Side-chain changes in a nanobody modelled against an integrating conjugative element protein

The starting design is a 124-residue nanobody (VHH) that sits on a mostly helical surface of an integrating conjugative element protein from Gammaproteobacteria. All structures and outcomes described here are computed predictions, with no experimental measurement behind them.

Target sequence, possibly a single domain of the protein: MIKLASFIFLSSVVIADFGSTVDLKHYIGNKQEASKPKQASIESVSKSLENKFPLNTKMNLGKVEQFEVSDKFKTLNMALISDEPAALNWLNRNYDKLKSSGAIIALIKVDTLQNYQQLNSIVTKAGLNLALLDSSIFDGEITSYPVLIQNGMVTQ

Starting nanobody sequence: QVQLQESGGGLVQAGGSLRLSCAASGRTFGFNIMGWFRQAPGKEREFVATVKLDGSSTVYADFVKGRFTLSRDNAKNMVYLQMNSLKPEDTAVYYCGAGFFGIDVTSPEAYDYWGQGTQVTVSS

Folding the sequences together gives this model.
């Protein structure tokens, strides 16, 4: 029997300019505290994480024409997705490109912790890296998803 | 989330036939492959057959040798495994799996959802 109660398995990926979205409020810089979390009770950690869901976005699911990003985002190598069927189909179609370039898969809209955990299992088994991300850092610049931010460009 | 339900297992004499069914239900993130694995007592889970749901390919394990045929009904999210000329060594629990990406389809790791299994017993 898998002892899920022993730990809540968070995405452990610390993106060079991103931390965990659970408590980092749009931070893109280095995560200073990447140490092991304090050993809070597993029930306490689970409840804290559930309070972060649903993760919502002001961005729209839709078509995107490519454009150059501002300097703020020039170094990103990241795809923005949701758990919606159209975004997941895009993820599947772009698998080879995302895998070979090492892009981080940022989940910007997801209804529940359970949905996140299941999608993370799928994505990680396929050799991709998933992170939760509050999309408000893109407000005013990126308005639709799914997209790839890479080499100074937003593409779809 | 996704639930997979196998049916059609049972006891059959060597040389006989069985047809296994697998129905997918529930919410899904989408899946693009469905297939069958089997596990005999004391052995590792073994690939049997899988199909890509876009219709592009069907893959069979070598030991099938034309004895098993995989078919699908995409409208109902079902796959069927017709098993003919059964041998005692085909005795196992047969598991239905479904996977999102379709990479390395003969590996159990390609499958993200699994049924609880259906027993097939072939008597000599």
């Amino acid at each position: 029997m898998i002892k899920l109660a022993s730990f809540i398995f968070l995405s452990s990926v610390v993106i060079a300019d991103f931390g965990s979205t659970v408590d980092l409020k749009h931070y893109i810089g280095n995560k200073q505290e990447a140490s092991k979390p304090k050993q809070a009770s597993i029930e306490s950690v689970s409840k804290s994480l559930e309070n972060k869901f649903p993760l919502n976005t002001k961005m729209n699911l839709g078509k995107v024409e490519q454009f150059e990003v501002s300097d703020k985002f020039k170094t990103l190598n990241m795809a923005l997705i949701s758990d919606e069927p159209a975004a997941l189909n895009w993820l599947n179609r772009n698998y080879d490109k995302l895998k070979s370039s090492g892009a981080i898969i940022a989940l910007i809209k997801v209804d529940t912790l359970q949905n996140y955990q299941q999608l993370n299992s799928i994505v990680t088994k396929a050799g991709l890296n998933l992170a939760l991300l509050d999309s408000s850092i893109f407000d005013g610049e990126i308005t639709s998803y799914p997209v790839l931010i890479q080499n100074g460009m937003v593409t779809q | 989330q996704v639930q997979l339900q196998e049916s059609g297992g049972g006891l059959v004499q060597a040389g006989g036939s069985l047809r296994l069914s697998c129905a997918a239900s529930g919410r899904t993130f989408g899946f693009n492959i469905m297939g069958w694995f089997r596990q005999a007592p004391g052995k590792e889970r073994e690939f049997v057959a899988t199909v890509k749901l876009d219709g592009s390919s069907t893959v069979y394990a070598d030991f099938v040798k034309g004895r098993f045929t995989l078919s699908r009904d995409n409208a109902k999210n079902m796959v069927y495994l017709q098993m003919n000329s059964l041998k005692p060594e085909d005795t196992a629990v047969y598991y239905c799996g479904a996977g999102f990406f379709g990479i390395d389809v003969t590996s159990p790791e390609a499958y993200d959802y699994w049924g609880q299994g259906t027993q097939v017993t072939v008597s000599s």

Residues are numbered sequentially along each chain, not by an antibody scheme, and belong to the nanobody unless marked as the target's.

CDR3 supplies most of the starting interface. Phe100 rests against target Leu88, Asn92 and Ile122, while Phe101 lies among target Leu91, Asn92, Tyr95, Ile122, Ala126 and Leu128. Ile103 also meets target Tyr95. Asp112 touches target Ile122 and forms a salt bridge with target Lys125, which is further held by backbone hydrogen bonds from Glu109 and Tyr111. In CDR1, Phe29 covers target Asp83, Leu88, Asn115, Gln118 and Leu119, and the framework residue Gln1 hydrogen-bonds to target Gln118.

(1) Ile103→Arg/Tyr113→Phe, both in CDR3, ranks better than the starting design. Arg103 keeps the contact with target Tyr95 and adds a salt bridge to target Asp96, as suits a long side chain with a charged tip. Tyr113 only grazes target Ile122, whereas the less polar Phe113 settles against target Gln118 and Ile122. Either change could account for the gain, and both are carried forward.

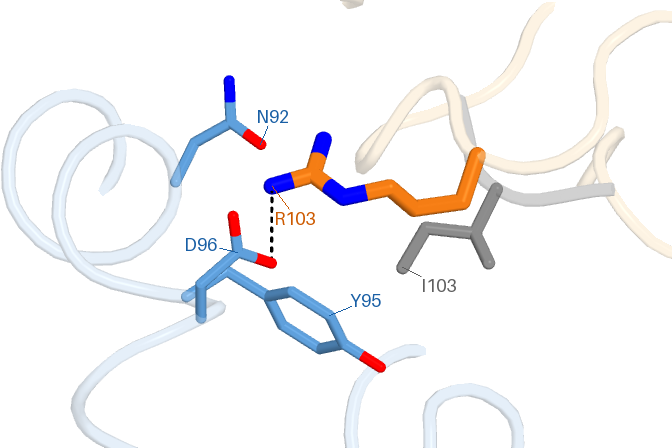
Ile103→Arg beside target Asn92, Tyr95 and Asp96, with the old side chain in gray, the new one in orange and target residues in blue. Each close-up shows one of several predicted models, with close polar atoms joined by dashes; the text follows the consensus of the predictions, so the two can differ.

(2) With Phe101→Glu/Tyr111→Phe in CDR3, the modelled interface deteriorates sharply, and the nanobody cannot be placed reliably. Tyr111 engages target Lys125 through the backbone, which phenylalanine could also do. The likelier cause is Glu101, which brings a charge to the largely nonpolar patch around target Leu91, Ile122 and Ala126. Design 1 remains the best design so far.

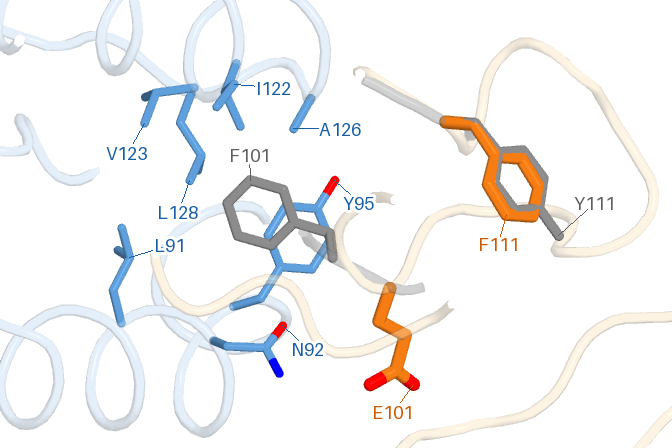
Phe101→Glu/Tyr111→Phe laid onto the earlier design's pose, with target Leu91, Tyr95, Ile122 and Ala126.

(3) Gly30→Asn/Phe100→His ranks far worse and yields no dependable binding geometry. Gly30 in CDR1 has no steady target contact to lose, although glycine may permit a loop shape that asparagine does not. In CDR3, histidine offers a smaller, more polar ring where Phe100 meets target Leu88 and Ile122. The two effects cannot be separated, and neither change is kept.

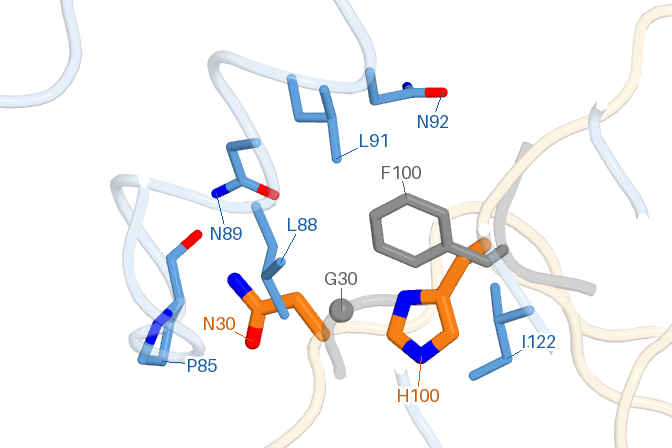
Gly30→Asn/Phe100→His near target Pro85, Leu88, Asn92 and Ile122.

(4) Arg103→Leu/Tyr111→Trp in CDR3 leaves the ranking about the same. Leu103 gives up the salt bridge to target Asp96 but stays on target Tyr95 and reaches target Ala126, so nonpolar contact may offset the lost charge pair. Trp111 preserves the backbone hydrogen bond to target Lys125, consistent with an interaction that needs no particular ring. Design 1 is retained.

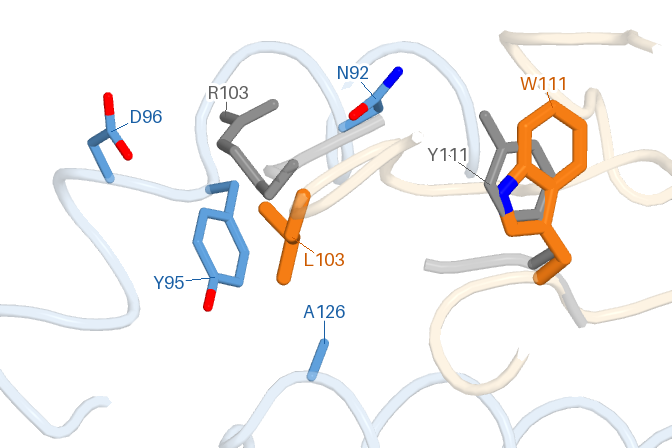
Arg103→Leu/Tyr111→Trp with target Asn92, Tyr95, Asp96 and Ala126.

(5) The CDR3 pair Phe101→Val/Phe113→Leu ranks far worse than design 1. Of the broad patch under Phe101, Val101 reaches only target Tyr95, while Leu113 leaves target Ile122 and merely brushes target Gln118. Elsewhere, Phe100 loses target Leu88 and Phe31 comes into contact with target Ile122. The smaller side chains appear to cover the hydrophobic surface poorly, and both are dropped.

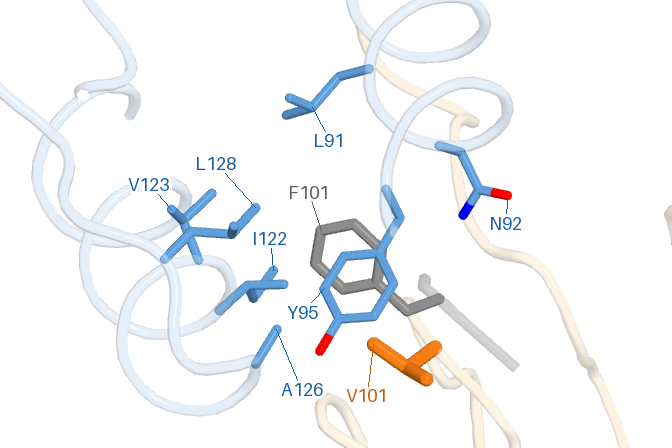
Phe101→Val among target Leu91, Asn92, Tyr95, Ile122 and Ala126.

(6) After Phe100→Ser/Tyr111→Arg, again in CDR3, the modelled interface deteriorates greatly and the nanobody's position becomes uncertain. Serine is probably too small and polar to replace a phenyl ring against target Leu88 and Ile122. Arg111 may add to the cost by placing a positive charge near target Lys125. The pair is discarded.

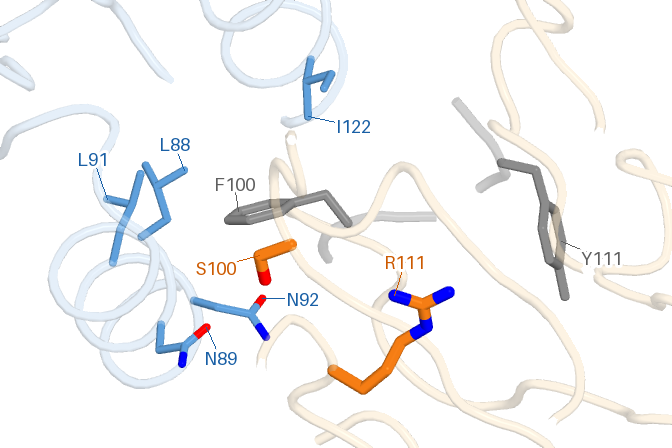
Phe100→Ser/Tyr111→Arg with target Leu88, Leu91, Asn92 and Ile122.

(7) Phe101→Pro/Arg103→Leu ranks far worse, with no reliable placement on the target. Because Leu103 is tolerated in design 4, suspicion falls on the proline. It removes the side chain that spans target Leu91, Tyr95 and Ile122, and it also constrains the CDR3 backbone. Design 1 still stands.

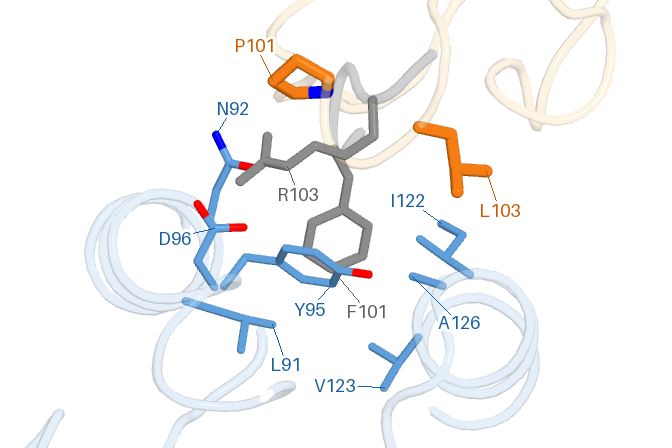
Phe101→Pro/Arg103→Leu laid onto the earlier design's pose, with target Leu91, Tyr95, Asp96 and Ile122.

(8) With Phe31→Glu/Phe101→Leu, the modelled interface improves. Leu101 keeps target Leu91, Asn92 and Ala126, gives up target Tyr95 and Ile122, and gains target Val123, so this site does not require an aromatic ring. Elsewhere, Arg27 forms a salt bridge with target Asp83, Phe29 reaches target Ile122, and Phe100 gains a backbone hydrogen bond to target Asn92. Leucine may let the loops seat differently. Position 31 in CDR1 makes no steady contact before or after, so the contacts do not reveal its share. Both changes are kept, making this the best design so far.

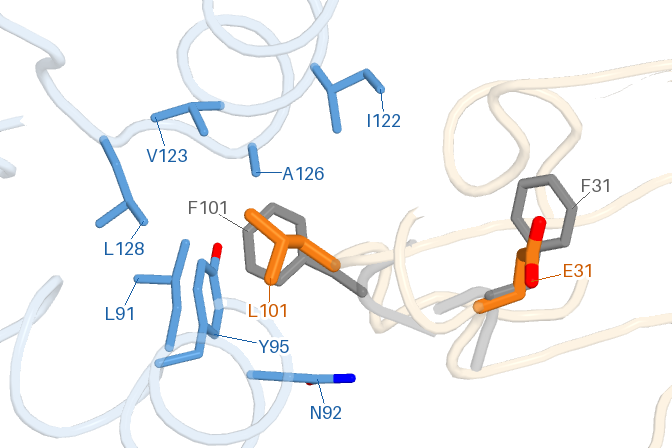
Phe31→Glu/Phe101→Leu with target Leu91, Asn92, Tyr95, Val123 and Ala126.

(9) Phe100→Leu/Asp112→Glu in CDR3 ranks far worse than design 8, and the new contacts cannot be assigned with confidence. Leucine preserves the nonpolar character of Phe100, which lies on target Leu88, Leu91, Asn92 and Ile122, but alters its shape. Glutamate preserves the charge of Asp112, but its extra length may spoil the fit between target Ile122 and Lys125. This design alone does not distinguish the two, and it is set aside.

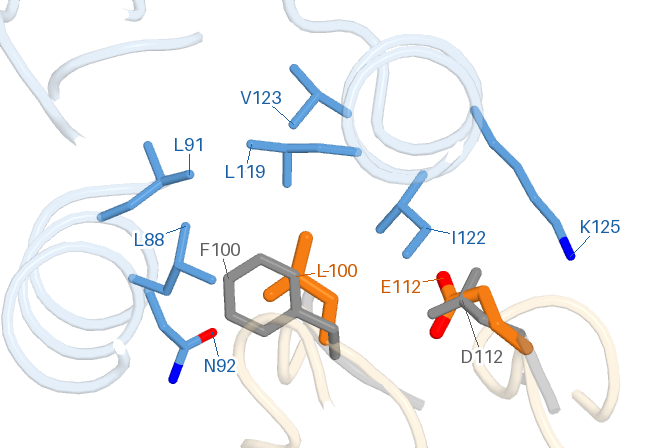
Phe100→Leu/Asp112→Glu near target Leu88, Asn92, Ile122 and Lys125.

(10) Arg27→His/Arg103→Trp makes the modelled interface deteriorate sharply, leaving no well-defined complex. In design 8, Arg27 of CDR1 pairs with target Asp83 and touches target Asn115. Arg103 there lies on target Tyr95 and hydrogen-bonds to the backbone and side chain of target Asn92, in place of its earlier salt bridge. Histidine is shorter and mostly uncharged, and tryptophan is bulky and rigid, so neither is likely to reproduce these polar contacts. Both arginines stay.

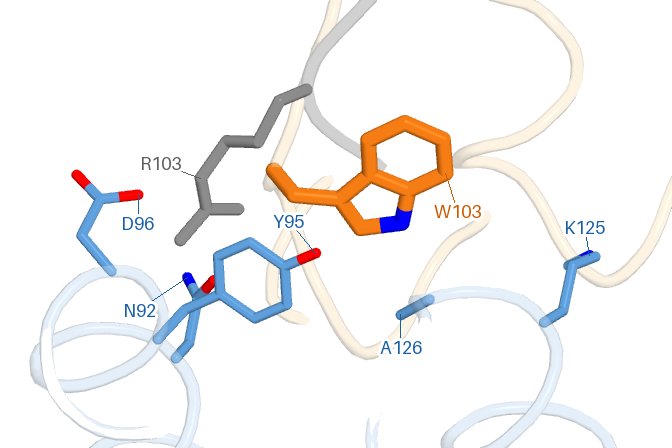
Arg103→Trp beside target Asn92, Tyr95 and Asp96.

(11) The CDR1 pair Arg27→Ser/Asn32→Gln ranks far worse. Ser27 loses the salt bridge to target Asp83 and scarcely reaches target Asn115, while position 32 trades contact with target Asn92 for a hydrogen bond to target Asn89. Phe29 shifts from target Ile122 to target Asn115, and Phe100 loses both target Leu91 and its backbone hydrogen bond to target Asn92. Leu101 picks up target Ile122, but the new contacts apparently do not make up for the losses. Design 8 is retained.

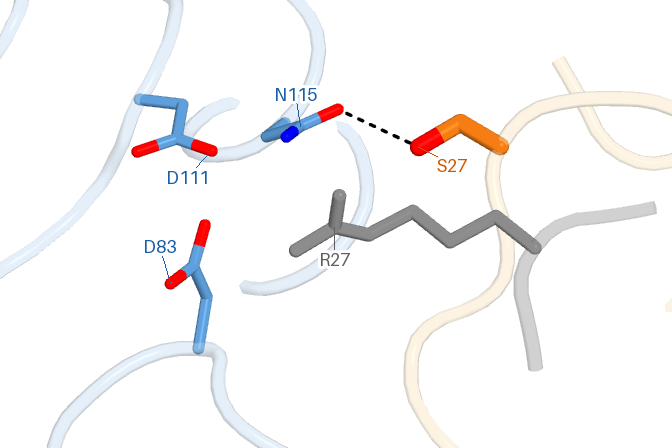
Arg27→Ser near target Asp83, Asp111 and Asn115.

(12) With Leu101→Ile/Phe113→Arg in CDR3, the design ranks far worse and has no trustworthy orientation. Isoleucine branches closer to the backbone than leucine and may fit less well among target Leu91, Val123 and Ala126, in line with valine in design 5. Arg113 also introduces a charge where a phenyl ring covers target Gln118 and Ile122. Since both designs alter position 113 as well, the role of branching stays uncertain. Neither change is adopted.

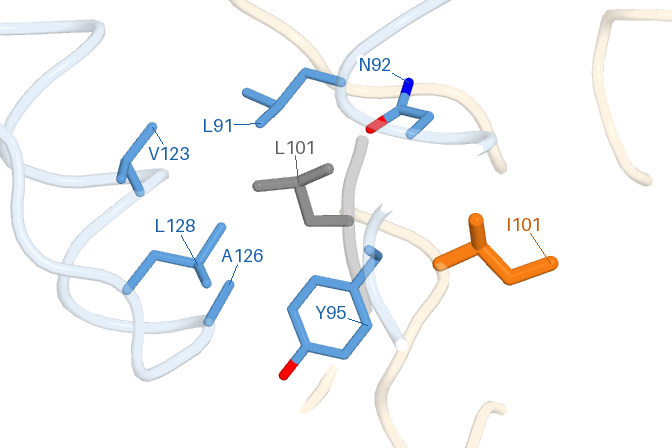
Leu101→Ile among target Leu91, Asn92, Val123 and Ala126.

(13) Leu101→Asp/Asp112→Tyr brings a large deterioration of the modelled interface, and no reliable arrangement emerges. Asp101 would put a carboxylate against nonpolar target Leu91, Val123 and Ala126, while Tyr112 cannot form the salt bridge with target Lys125. Either CDR3 change could be costly, and design 8 remains the best design so far.

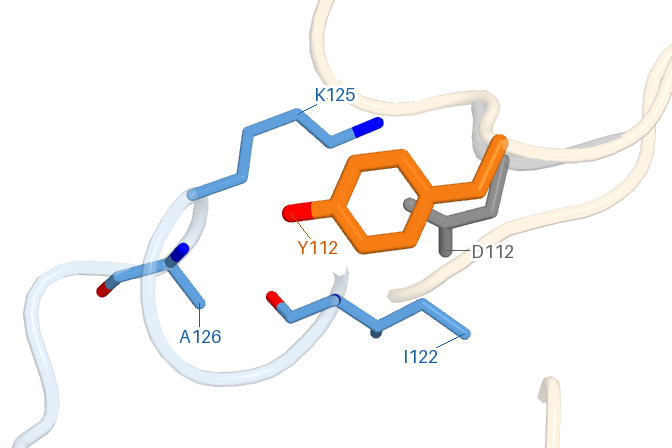
Asp112→Tyr laid onto the earlier design's pose, with target Ile122, Lys125 and Ala126.

(14) Phe100→Asp/Arg103→Val ranks far worse, and the placement of the nanobody is unresolved. Aspartate is probably a poor partner for target Leu88, Leu91 and Ile122, because burying its charge strips away water without supplying a counter-charge. The valine side chain cannot replace the hydrogen bonds from Arg103 to target Asn92. Both CDR3 changes are dropped.

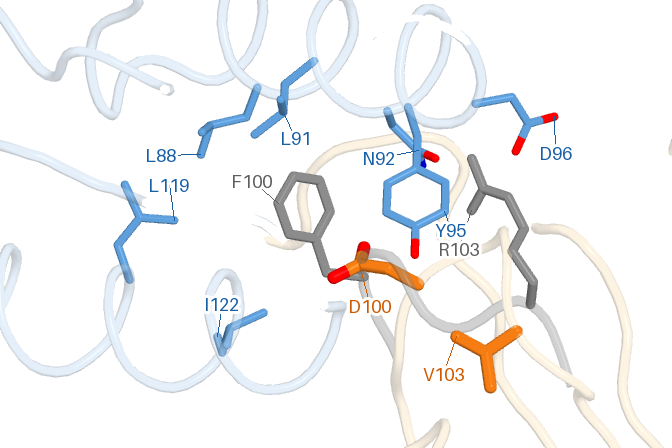
Phe100→Asp/Arg103→Val laid onto the earlier design's pose, with target Leu88, Asn92, Tyr95 and Ile122.

(15) Phe29→Leu/Phe100→Leu, in CDR1 and CDR3, ranks better than design 8. Leu29 keeps target Leu88 but releases target Gln118, Leu119 and Ile122. Leu100 keeps target Leu88 and Ile122 but loses target Leu91 and Asn92, including the backbone hydrogen bond. Meanwhile, Gln1 and Arg27 gain hydrogen bonds to target Gln118. The smaller side chains may make room for these bonds, although the contacts explain the gain only in part. Leu100 is tolerated here, which points to Glu112 as the likelier liability in design 9, with the caveat that position 29 also differs. Both leucines are carried forward.

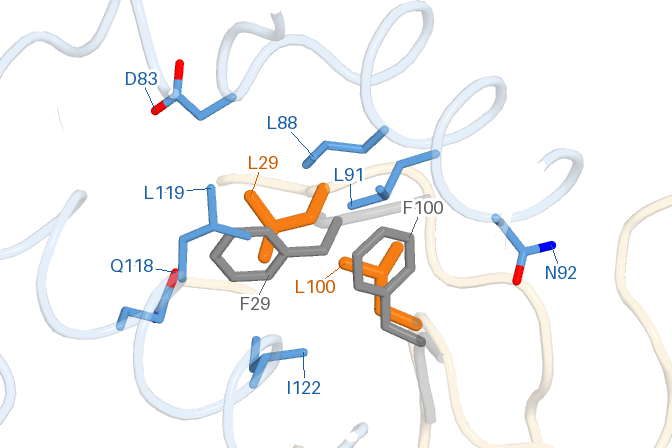
Phe29→Leu/Phe100→Leu with target Leu88, Leu91, Asn92, Gln118 and Ile122.

(16) After Leu101→Asn/Arg103→Asp in CDR3, the modelled interface deteriorates greatly relative to design 15, with no dependable pose. Asparagine is close to leucine in size, but its amide probably suits target Leu91, Val123 and Ala126 poorly. Asp103 lacks arginine's reach and hydrogen-bond donors for target Asn92, and it may be repelled by target Asp96. The pair is not kept.

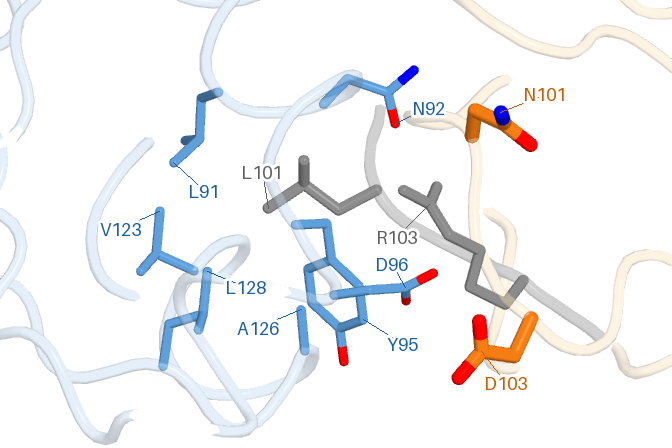
Leu101→Asn/Arg103→Asp laid onto the earlier design's pose, with target Leu91, Asn92, Asp96 and Val123.

(17) Leu29→Val/Arg103→Thr ranks far worse, and the nanobody again cannot be positioned with confidence. In CDR1, valine may be too short to hold target Leu88. In CDR3, threonine is unlikely to lie along target Tyr95 while also bonding to target Asn92. Neither change is isolated, and both are discarded.

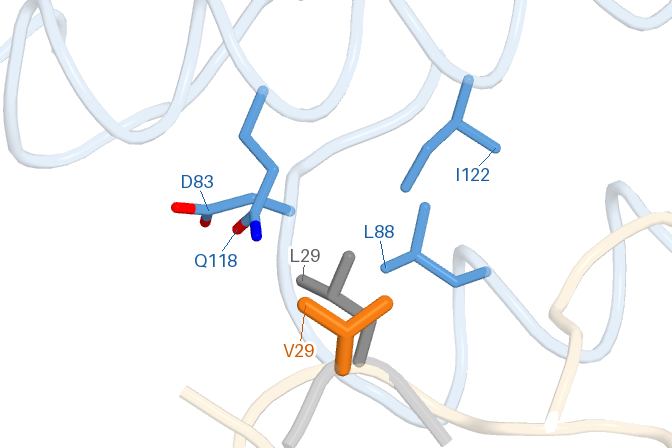
Leu29→Val near target Asp83, Leu88, Gln118 and Ile122.

Design 15 is the best overall. It ranks far better than the starting design, and its interface is predicted with confidence. It carries Phe29→Leu/Phe31→Glu/Phe100→Leu/Phe101→Leu/Ile103→Arg/Tyr113→Phe.

Final nanobody sequence: QVQLQESGGGLVQAGGSLRLSCAASGRTLGENIMGWFRQAPGKEREFVATVKLDGSSTVYADFVKGRFTLSRDNAKNMVYLQMNSLKPEDTAVYYCGAGLLGRDVTSPEAYDFWGQGTQVTVSS

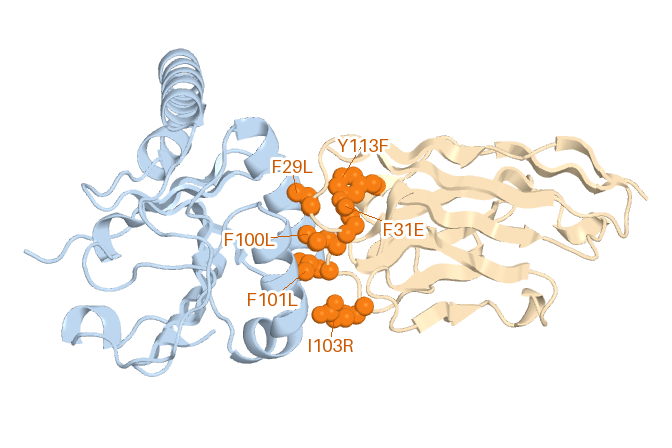
The whole final complex, with the target in pale blue, the nanobody in pale orange and the side chains that differ from the start as orange spheres.

For this target, the predictions favor hydrophobic side chains over the helical patch formed by target Leu88, Leu91, Ile122, Val123 and Ala126. Leucines at nanobody positions 29, 100 and 101, with phenylalanine at 113, give the best-ranked combination, suggesting that fit matters more than bulk. Around this core, the predictions favor Arg27 against target Asp83, Asp112 against target Lys125, and hydrogen bonds from Gln1 and Arg27 to target Gln118. Position 103 does well with arginine, which can lie on target Tyr95 while reaching target Asn92 or Asp96, although leucine is tolerated in one design. Positions 109 and 111 contribute through backbone hydrogen bonds.

Because every design alters two positions, these individual preferences are inferences. With that limit, the predictions disfavor polar or charged residues at 100 and 101, proline at 101, β-branched replacements at 29 and 101, short or very bulky side chains at 103, leucine or arginine at 113, and replacement of Arg27 or Asp112, even when the latter keeps its charge.